The target is an archaeal peroxiredoxin, with this sequence: MQGGARREEGDDKAQRGEEGKEEGQEVHIVLVSKEASRAYPAFVLALGSVAMGAKCKVYCTMDALEIVKKGGASKITLAGAPSLEKYLKDAIAAGVKVTACGPSKEMLIQMGIRKDTLEEGVEFEDVIGFLNEALPAAKKGGMIVFL

Its site combines a largely nonpolar helical face, running from Ala36 to Met52, with neighbouring strands and loops.

The starting design is a helical minibinder of 63 residues: MKKLIKKLMKMSNQDLLQFMAGTALLMAESKSPRDYNIYSDILLATLGVLDYNKREAKRRKHQ

Computed backbone of the complex, before any changes:
Amino acid sequence: MQGGARREEGDDKAQRGEEGKEEGQEVHIVLVSKEASRAYPAFVLALGSVAMGAKCKVYCTMDALEIVKKGGASKITLAGAPSLEKYLKDAIAAGVKVTACGPSKEMLIQMGIRKDTLEEGVEFEDVIGFLNEALPAAKKGGMIVFL
Amino acid sequence: MKKLIKKLMKMSNQDLLQFMAGTALLMAESKSPRDYNIYSDILLATLGVLDYNKREAKRRKHQ
């Protein structure tokens, strides 16, 4: 009956199913390497995420713990780019949560990773704490990226 | 690079984020300096578009 042959991209294309997307997109980045080819994209992605208004975390473990020790990021360079330290500090200042894996205090001490040797603004987070946040966020459409 | 930037500027924020994530993974998987330098350039250009889009959105609010 309705002469609405106006089947243009009406509001139906916006399907309210997208309301199932949670406001405040979340991006969780797991960084396990200190290679420039992995560390740089991790922090550039983090900066891009917060520039779009997303909540972003960079969870550093394994070799990437060297990046978040004081002075560690300054040793990682990529030709034609600012130092990784600049991106790390910019990300923290922009609200990216940067955390370091702490499986046990004894193990971290053997690796030389203590609160007084971490970059300012970096907090400890164990893998259970990370998953308790990242998995619910991913279920709501968040992104988890491993680098 | 000019054509890439034009395409990036037409993308939604969500598509840009997915593009950045994919480019980051390509860079991380690169086996040669030539390849990861290319992906690094693309990644940085995409960040620049995101920064530009943020500044443009701010400008429109003040008009």

Every structure described here, and every gain, loss or neutral effect, is a computational estimate rather than a measurement. Each variant carries mutations in the binder and is compared with the parent, the best design so far. The starting design has no reliable placement on the target, so its contacts are unknown.

Problem: What does p.Leu25Ala do, trimming a leucine in binder helix 2 to a methyl group?

Solution: It is expected to be about neutral and is not kept. Ala25 makes no consistent contact with the target.

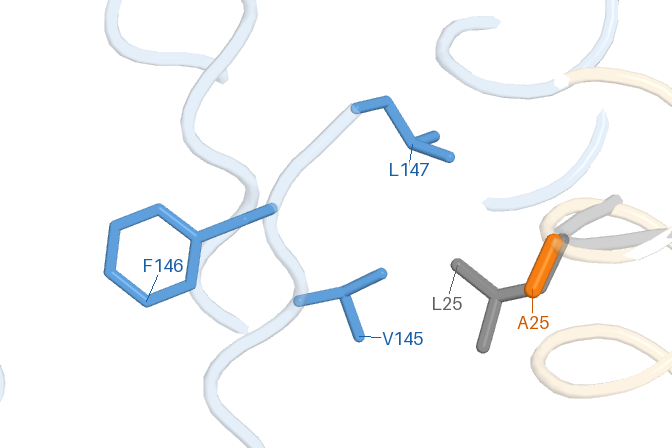
The p.Leu25Ala mutation, with the old side chain gray, the new one orange, and target Val145, Phe146 and Leu147 blue. Only one of the repeated predictions is pictured each time, with dashes for its possible hydrogen bonds; the discussion ignores those that don't recur across predictions.

Problem: In helix 3, p.Leu44Lys replaces a hydrophobic side chain with a charged one. What follows?

Solution: This is expected to hurt, and the parent stays. The binder's placement remains uncertain, though losing nonpolar surface is a plausible cost.

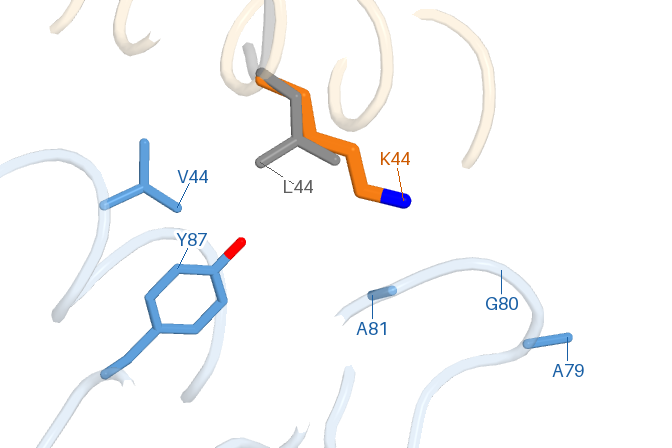
The p.Leu44Lys mutation with target Val44, Ala79, Ala81 and Tyr87.

Problem: Further along helix 3, how does p.Lys54Tyr fare, exchanging a charge for an aromatic ring?

Solution: It too is expected to hurt and is dropped. There are no dependable contacts to explain why.

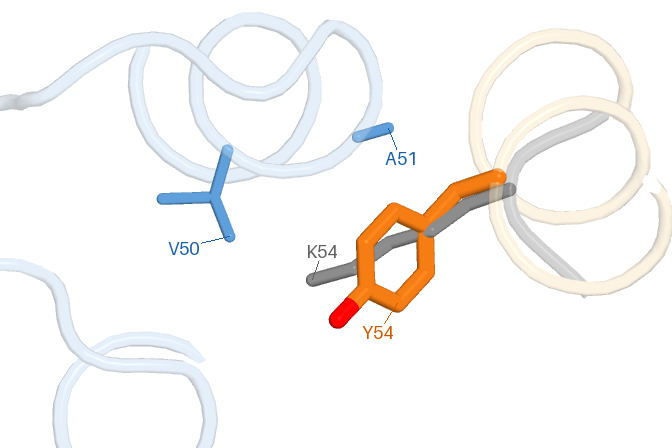
The p.Lys54Tyr mutation with target Val50 and Ala51, the parent overlaid on the variant's pose.

Problem: What if p.Ala28Asn puts a larger, polar side chain in helix 2?

Solution: Asparagine is expected to hurt, so alanine stays. The placement is still unresolved, leaving the cause open.

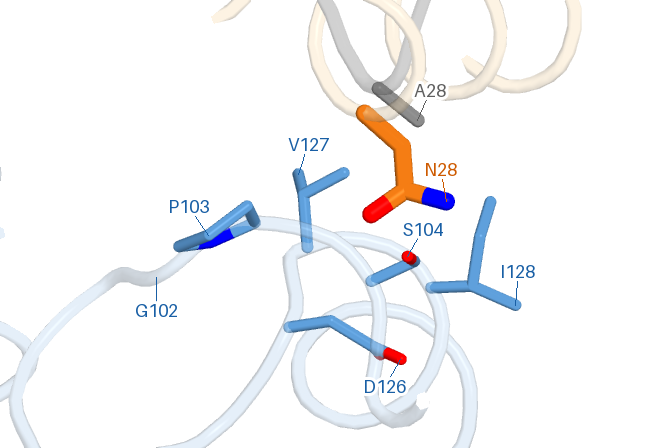
The p.Ala28Asn mutation with target Pro103, Ser104, Asp126 and Ile128, the parent overlaid on the variant's pose.

Problem: In helix 3, p.Tyr36Ile swaps an aromatic ring for a smaller, branched hydrocarbon. What is the effect?

Solution: The mutation is expected to help greatly, and this variant becomes the parent. The binder now adopts a defined pose, with Ile36 against target Ser37 and Leu78. A compact side chain probably fits between the target's helix and loop more easily than tyrosine does.

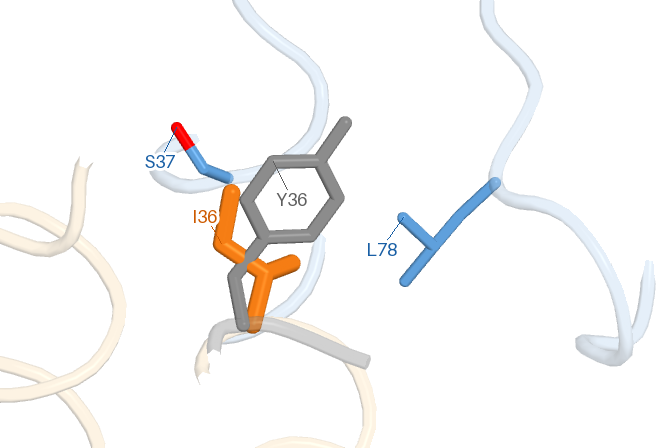
The p.Tyr36Ile mutation with target Ser37 and Leu78.

Problem: Binder Met20, in helix 2, rests on target Val44, Leu45 and Gly48. What comes of p.Met20Trp?

Solution: It is expected to hurt badly and is dropped. The defined pose disappears. Glycine lets a partner helix approach closely, and the space probably accommodates flexible methionine but not a rigid indole.

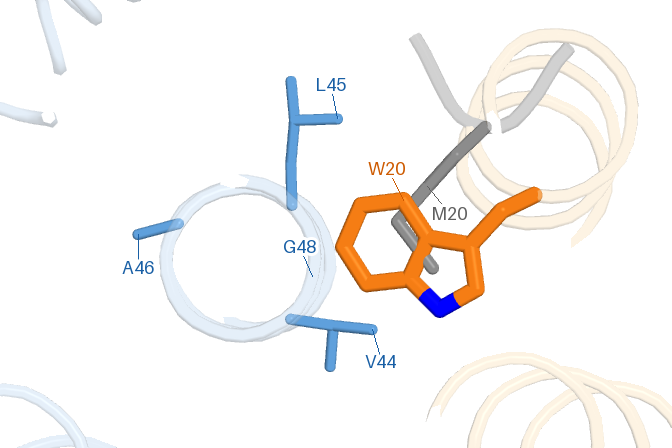
The p.Met20Trp mutation with target Val44, Leu45 and Gly48.

Problem: One turn from that methionine, binder Ala24 meets target Pro41. What about p.Met20Ile together with p.Ala24Met?

Solution: The pair is expected to hurt severely, and neither is kept. Again the binder cannot be placed reliably. Isoleucine may lack the reach, or methionine may crowd the proline, but the effects cannot be separated.

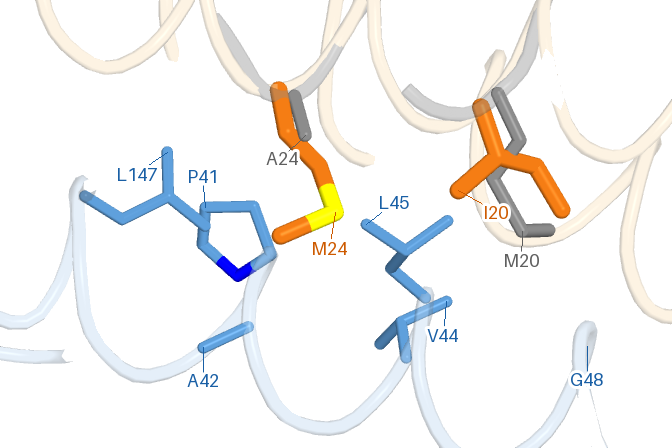
The p.Met20Ile and p.Ala24Met mutations with target Pro41, Val44, Leu45 and Leu147, the variant overlaid on the parent's pose.

Problem: Binder Asp51, in helix 3, only grazes target Ala51. What happens when p.Asp51Arg reverses its charge?

Solution: The reversal is expected to help and is carried forward. Arg51 brushes target Leu47 and Ala51, while binder Leu17 loses contact with target Gln25. Longer reach or arginine's greater helix propensity may contribute, since such light contacts explain little.

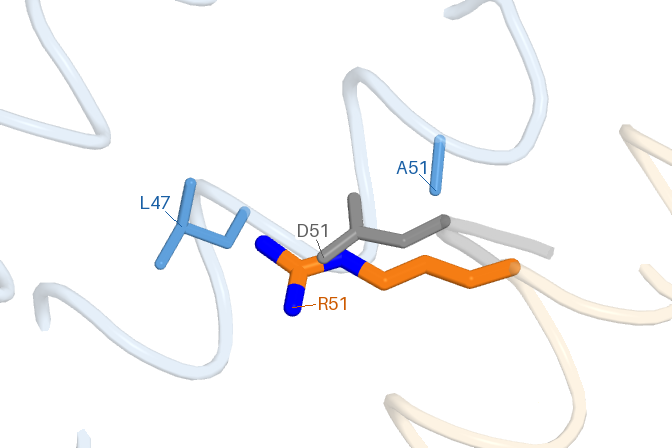
The p.Asp51Arg mutation with target Leu47 and Ala51.

Problem: Binder Leu47, in helix 3, lies against target Val44 and Leu47. How does p.Leu47Phe compare?

Solution: Phenylalanine is expected to hurt greatly, so leucine stays. The ring touches target Leu47 and Gly48 but leaves Val44, while binder Gln18 settles against target Met143. Both side chains are hydrophobic, which suggests that shape is the issue.

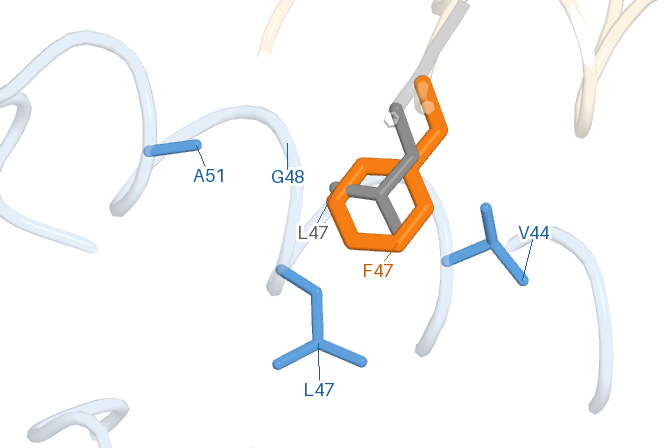
The p.Leu47Phe mutation with target Val44, Leu47, Gly48 and Ala51.

Problem: In helix 2, binder Ala21 contacts target Leu45 and Met143, and binder Ala24 contacts target Pro41. What do p.Ala21Glu and p.Ala24Gly do together?

Solution: They are expected to hurt badly and are discarded. The pose shifts, with Glu21 against target Met143 and Val145, and Gly24 just skimming target Pro41 and Leu147. A charge on nonpolar surface could be costly, as could a glycine that loosens the helix.

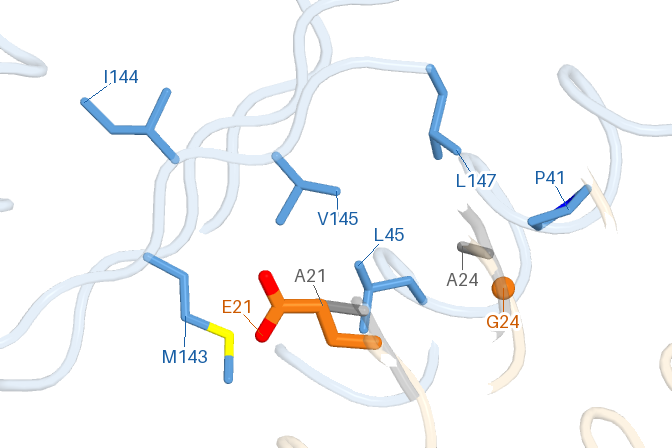
The p.Ala21Glu and p.Ala24Gly mutations with target Pro41, Leu45, Met143, Val145 and Leu147.

Problem: Binder Met27, in helix 2, covers target Ser37 and Pro41. What results from p.Met27His?

Solution: This variant is expected to hurt, and the parent stands. His27 keeps both contacts and hydrogen-bonds to the backbone of target Ser37, while binder Gln18 gains packing with target Met143. However, binder Ala28 loses its backbone hydrogen bond to target Arg38, and binder Ile36 leaves target Ser37. The new bond apparently fails to repay these disturbances.

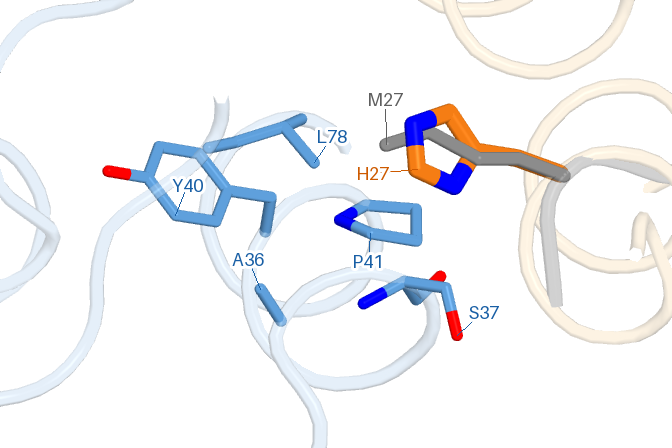
The p.Met27His mutation with target Ser37, Tyr40 and Pro41.

Problem: Binder Ile36 sits against target Ser37 and Leu78, while binder Arg51 grazes target Leu47 and Ala51. What of p.Ile36Phe with p.Arg51Lys?

Solution: Together they are expected to hurt severely, and both are dropped. Phe36 keeps the same partners, and Lys51 brushes only target Ala51. Binder Leu17 and Leu43 gain contacts, but binder Ala21, Met27 and Ala28 lose links to target Met143, Ser37 and Arg38, respectively. Crowding by the ring would agree with the tyrosine result, although lysine may share the blame.

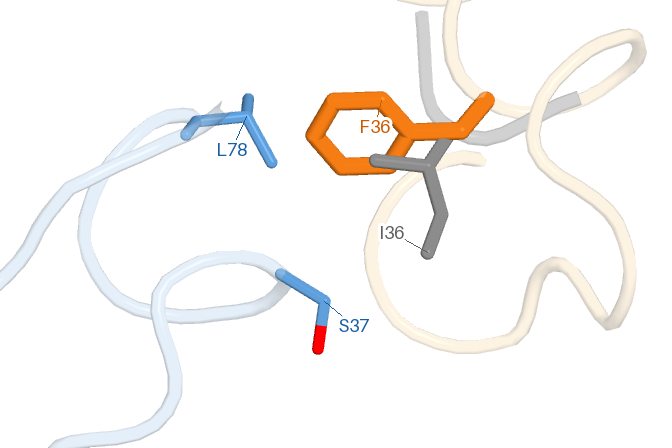
The p.Ile36Phe mutation with target Ser37 and Leu78.

Problem: Binder Gln18, in helix 2, lightly touches target Met143. What does shortening it through p.Gln18Asn do?

Solution: The shorter amide is expected to help and joins the parent. Asn18 makes the same glancing contact, so the contacts do not explain the gain.

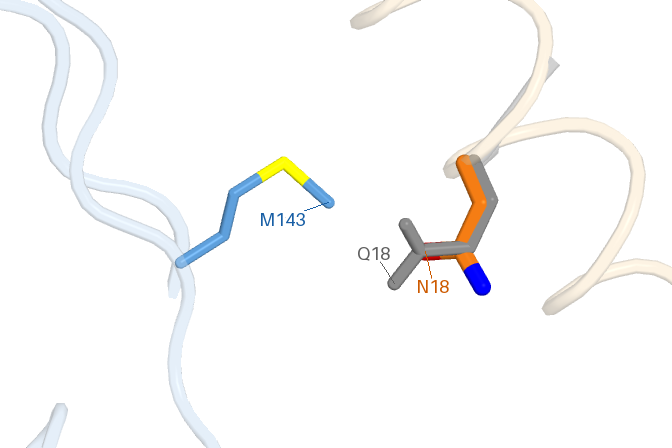
The p.Gln18Asn mutation with target Met143.

Problem: Binder Leu17, in helix 2, nestles among target Ser49, Met52 and Met143, and binder Lys54 rests on target Ala51. How do p.Leu17Phe and p.Lys54Arg fare?

Solution: The combination is expected to hurt greatly and is set aside. Phe17 additionally reaches target Val27, Leu45 and Gly48, while Arg54 stays on target Ala51. Yet binder Asn13 and Met20 part from target Met52 and Val44, respectively, and binder Gln14 loses its hydrogen bond to target Gln25. The ring may wedge its neighbours away, though neither mutation is tested alone.

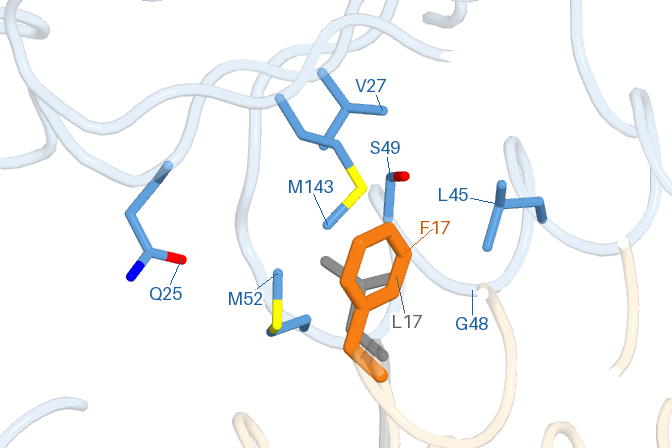
The p.Leu17Phe mutation with target Val27, Leu45, Ser49, Met52 and Met143.

Problem: Binder Glu29, in helix 2, forms a salt bridge with target Arg38. What if p.Glu29Gln removes the charge?

Solution: Little change is expected, and the parent stays. Gln29 has no lasting target contact, and binder Ala28 loses its hydrogen bond to target Arg38, while binder Leu25 meets target Leu147. The salt bridge seems dispensable, or the new packing offsets its loss.

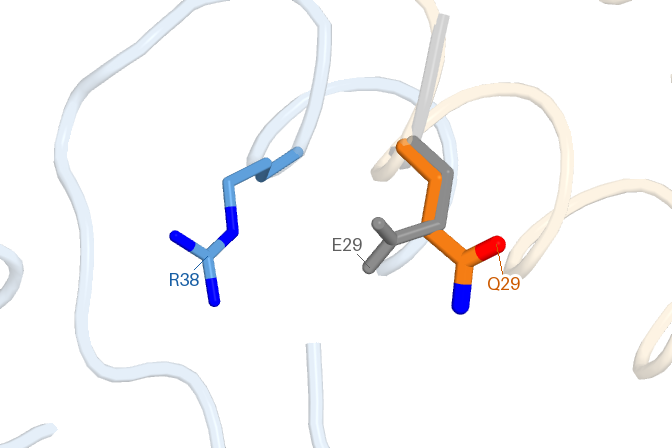
The p.Glu29Gln mutation with target Arg38.

Problem: Binder Leu26, in helix 2, has no regular target partner, and binder Ser40, in helix 3, just reaches target Leu78. What follows from p.Leu26Lys with p.Ser40Phe?

Solution: The pair is expected to help, and both are kept. Lys26 stays out of the interface, whereas Phe40 contacts target Tyr40, Val44, Leu78, Ala81 and Tyr87. Binder Ala28 and Glu29 lose their polar links to target Arg38, and binder Ile36 leaves target Leu78. Filling a hydrophobic pocket plausibly outweighs those losses, but lysine may also contribute by suiting an exposed position.

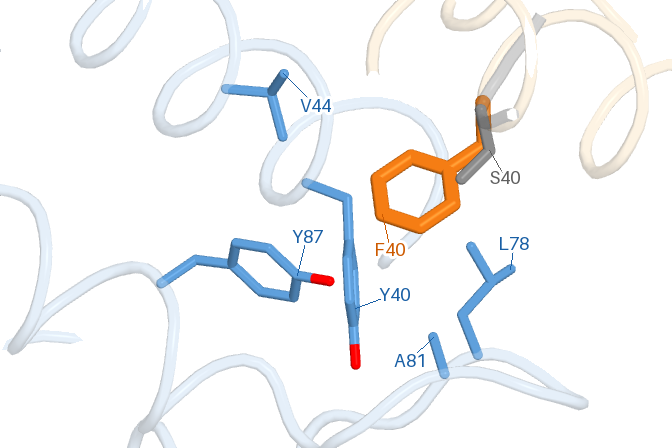
The p.Ser40Phe mutation with target Tyr40, Val44, Leu78, Ala81 and Tyr87.

The best design overall carries p.Gln18Asn, p.Leu26Lys, p.Tyr36Ile, p.Ser40Phe and p.Asp51Arg. It ranks far above the start and has a confidently predicted interface.

Its sequence is: MKKLIKKLMKMSNQDLLNFMAGTALKMAESKSPRDINIYFDILLATLGVLRYNKREAKRRKHQ

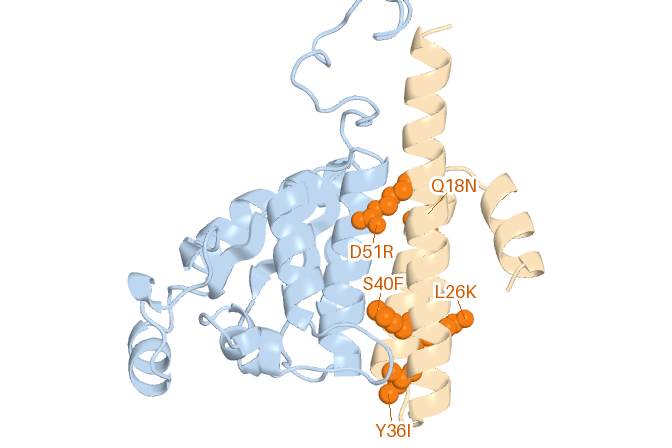
The whole final complex, with the target pale blue, the binder pale orange, and side chains that differ from the start as orange spheres.

What, then, does this target want? The predictions favor two helices presenting a closely fitted, nonpolar face. On binder helix 2, Leu17 and the flexible Met20 and Met27 follow the target helix, while small Ala21 and Ala24, with Leu25, meet the target strand from Met143 to Leu147. At the ends, binder Gln14 hydrogen-bonds to target Gln25, and the backbone of binder Ala28 bonds to that of target Ser37.

On binder helix 3, the predictions favor compact isoleucine at 36, leucines at 44 and 47 against target Val44, arginine at 51 and lysine at 54. Phenylalanine at 40, tested only alongside Lys26, occupies the pocket by target Tyr40 and Tyr87. The predictions disfavor aromatic rings at binder positions 20, 27, 36, 47 and 54, and possibly 17, as well as lysine at 44 and asparagine at 28. Paired mutations also caution against replacing the alanines at 21 and 24. Extra contacts are not enough, for a side chain seems to do best when it preserves the close fit of the helices around it.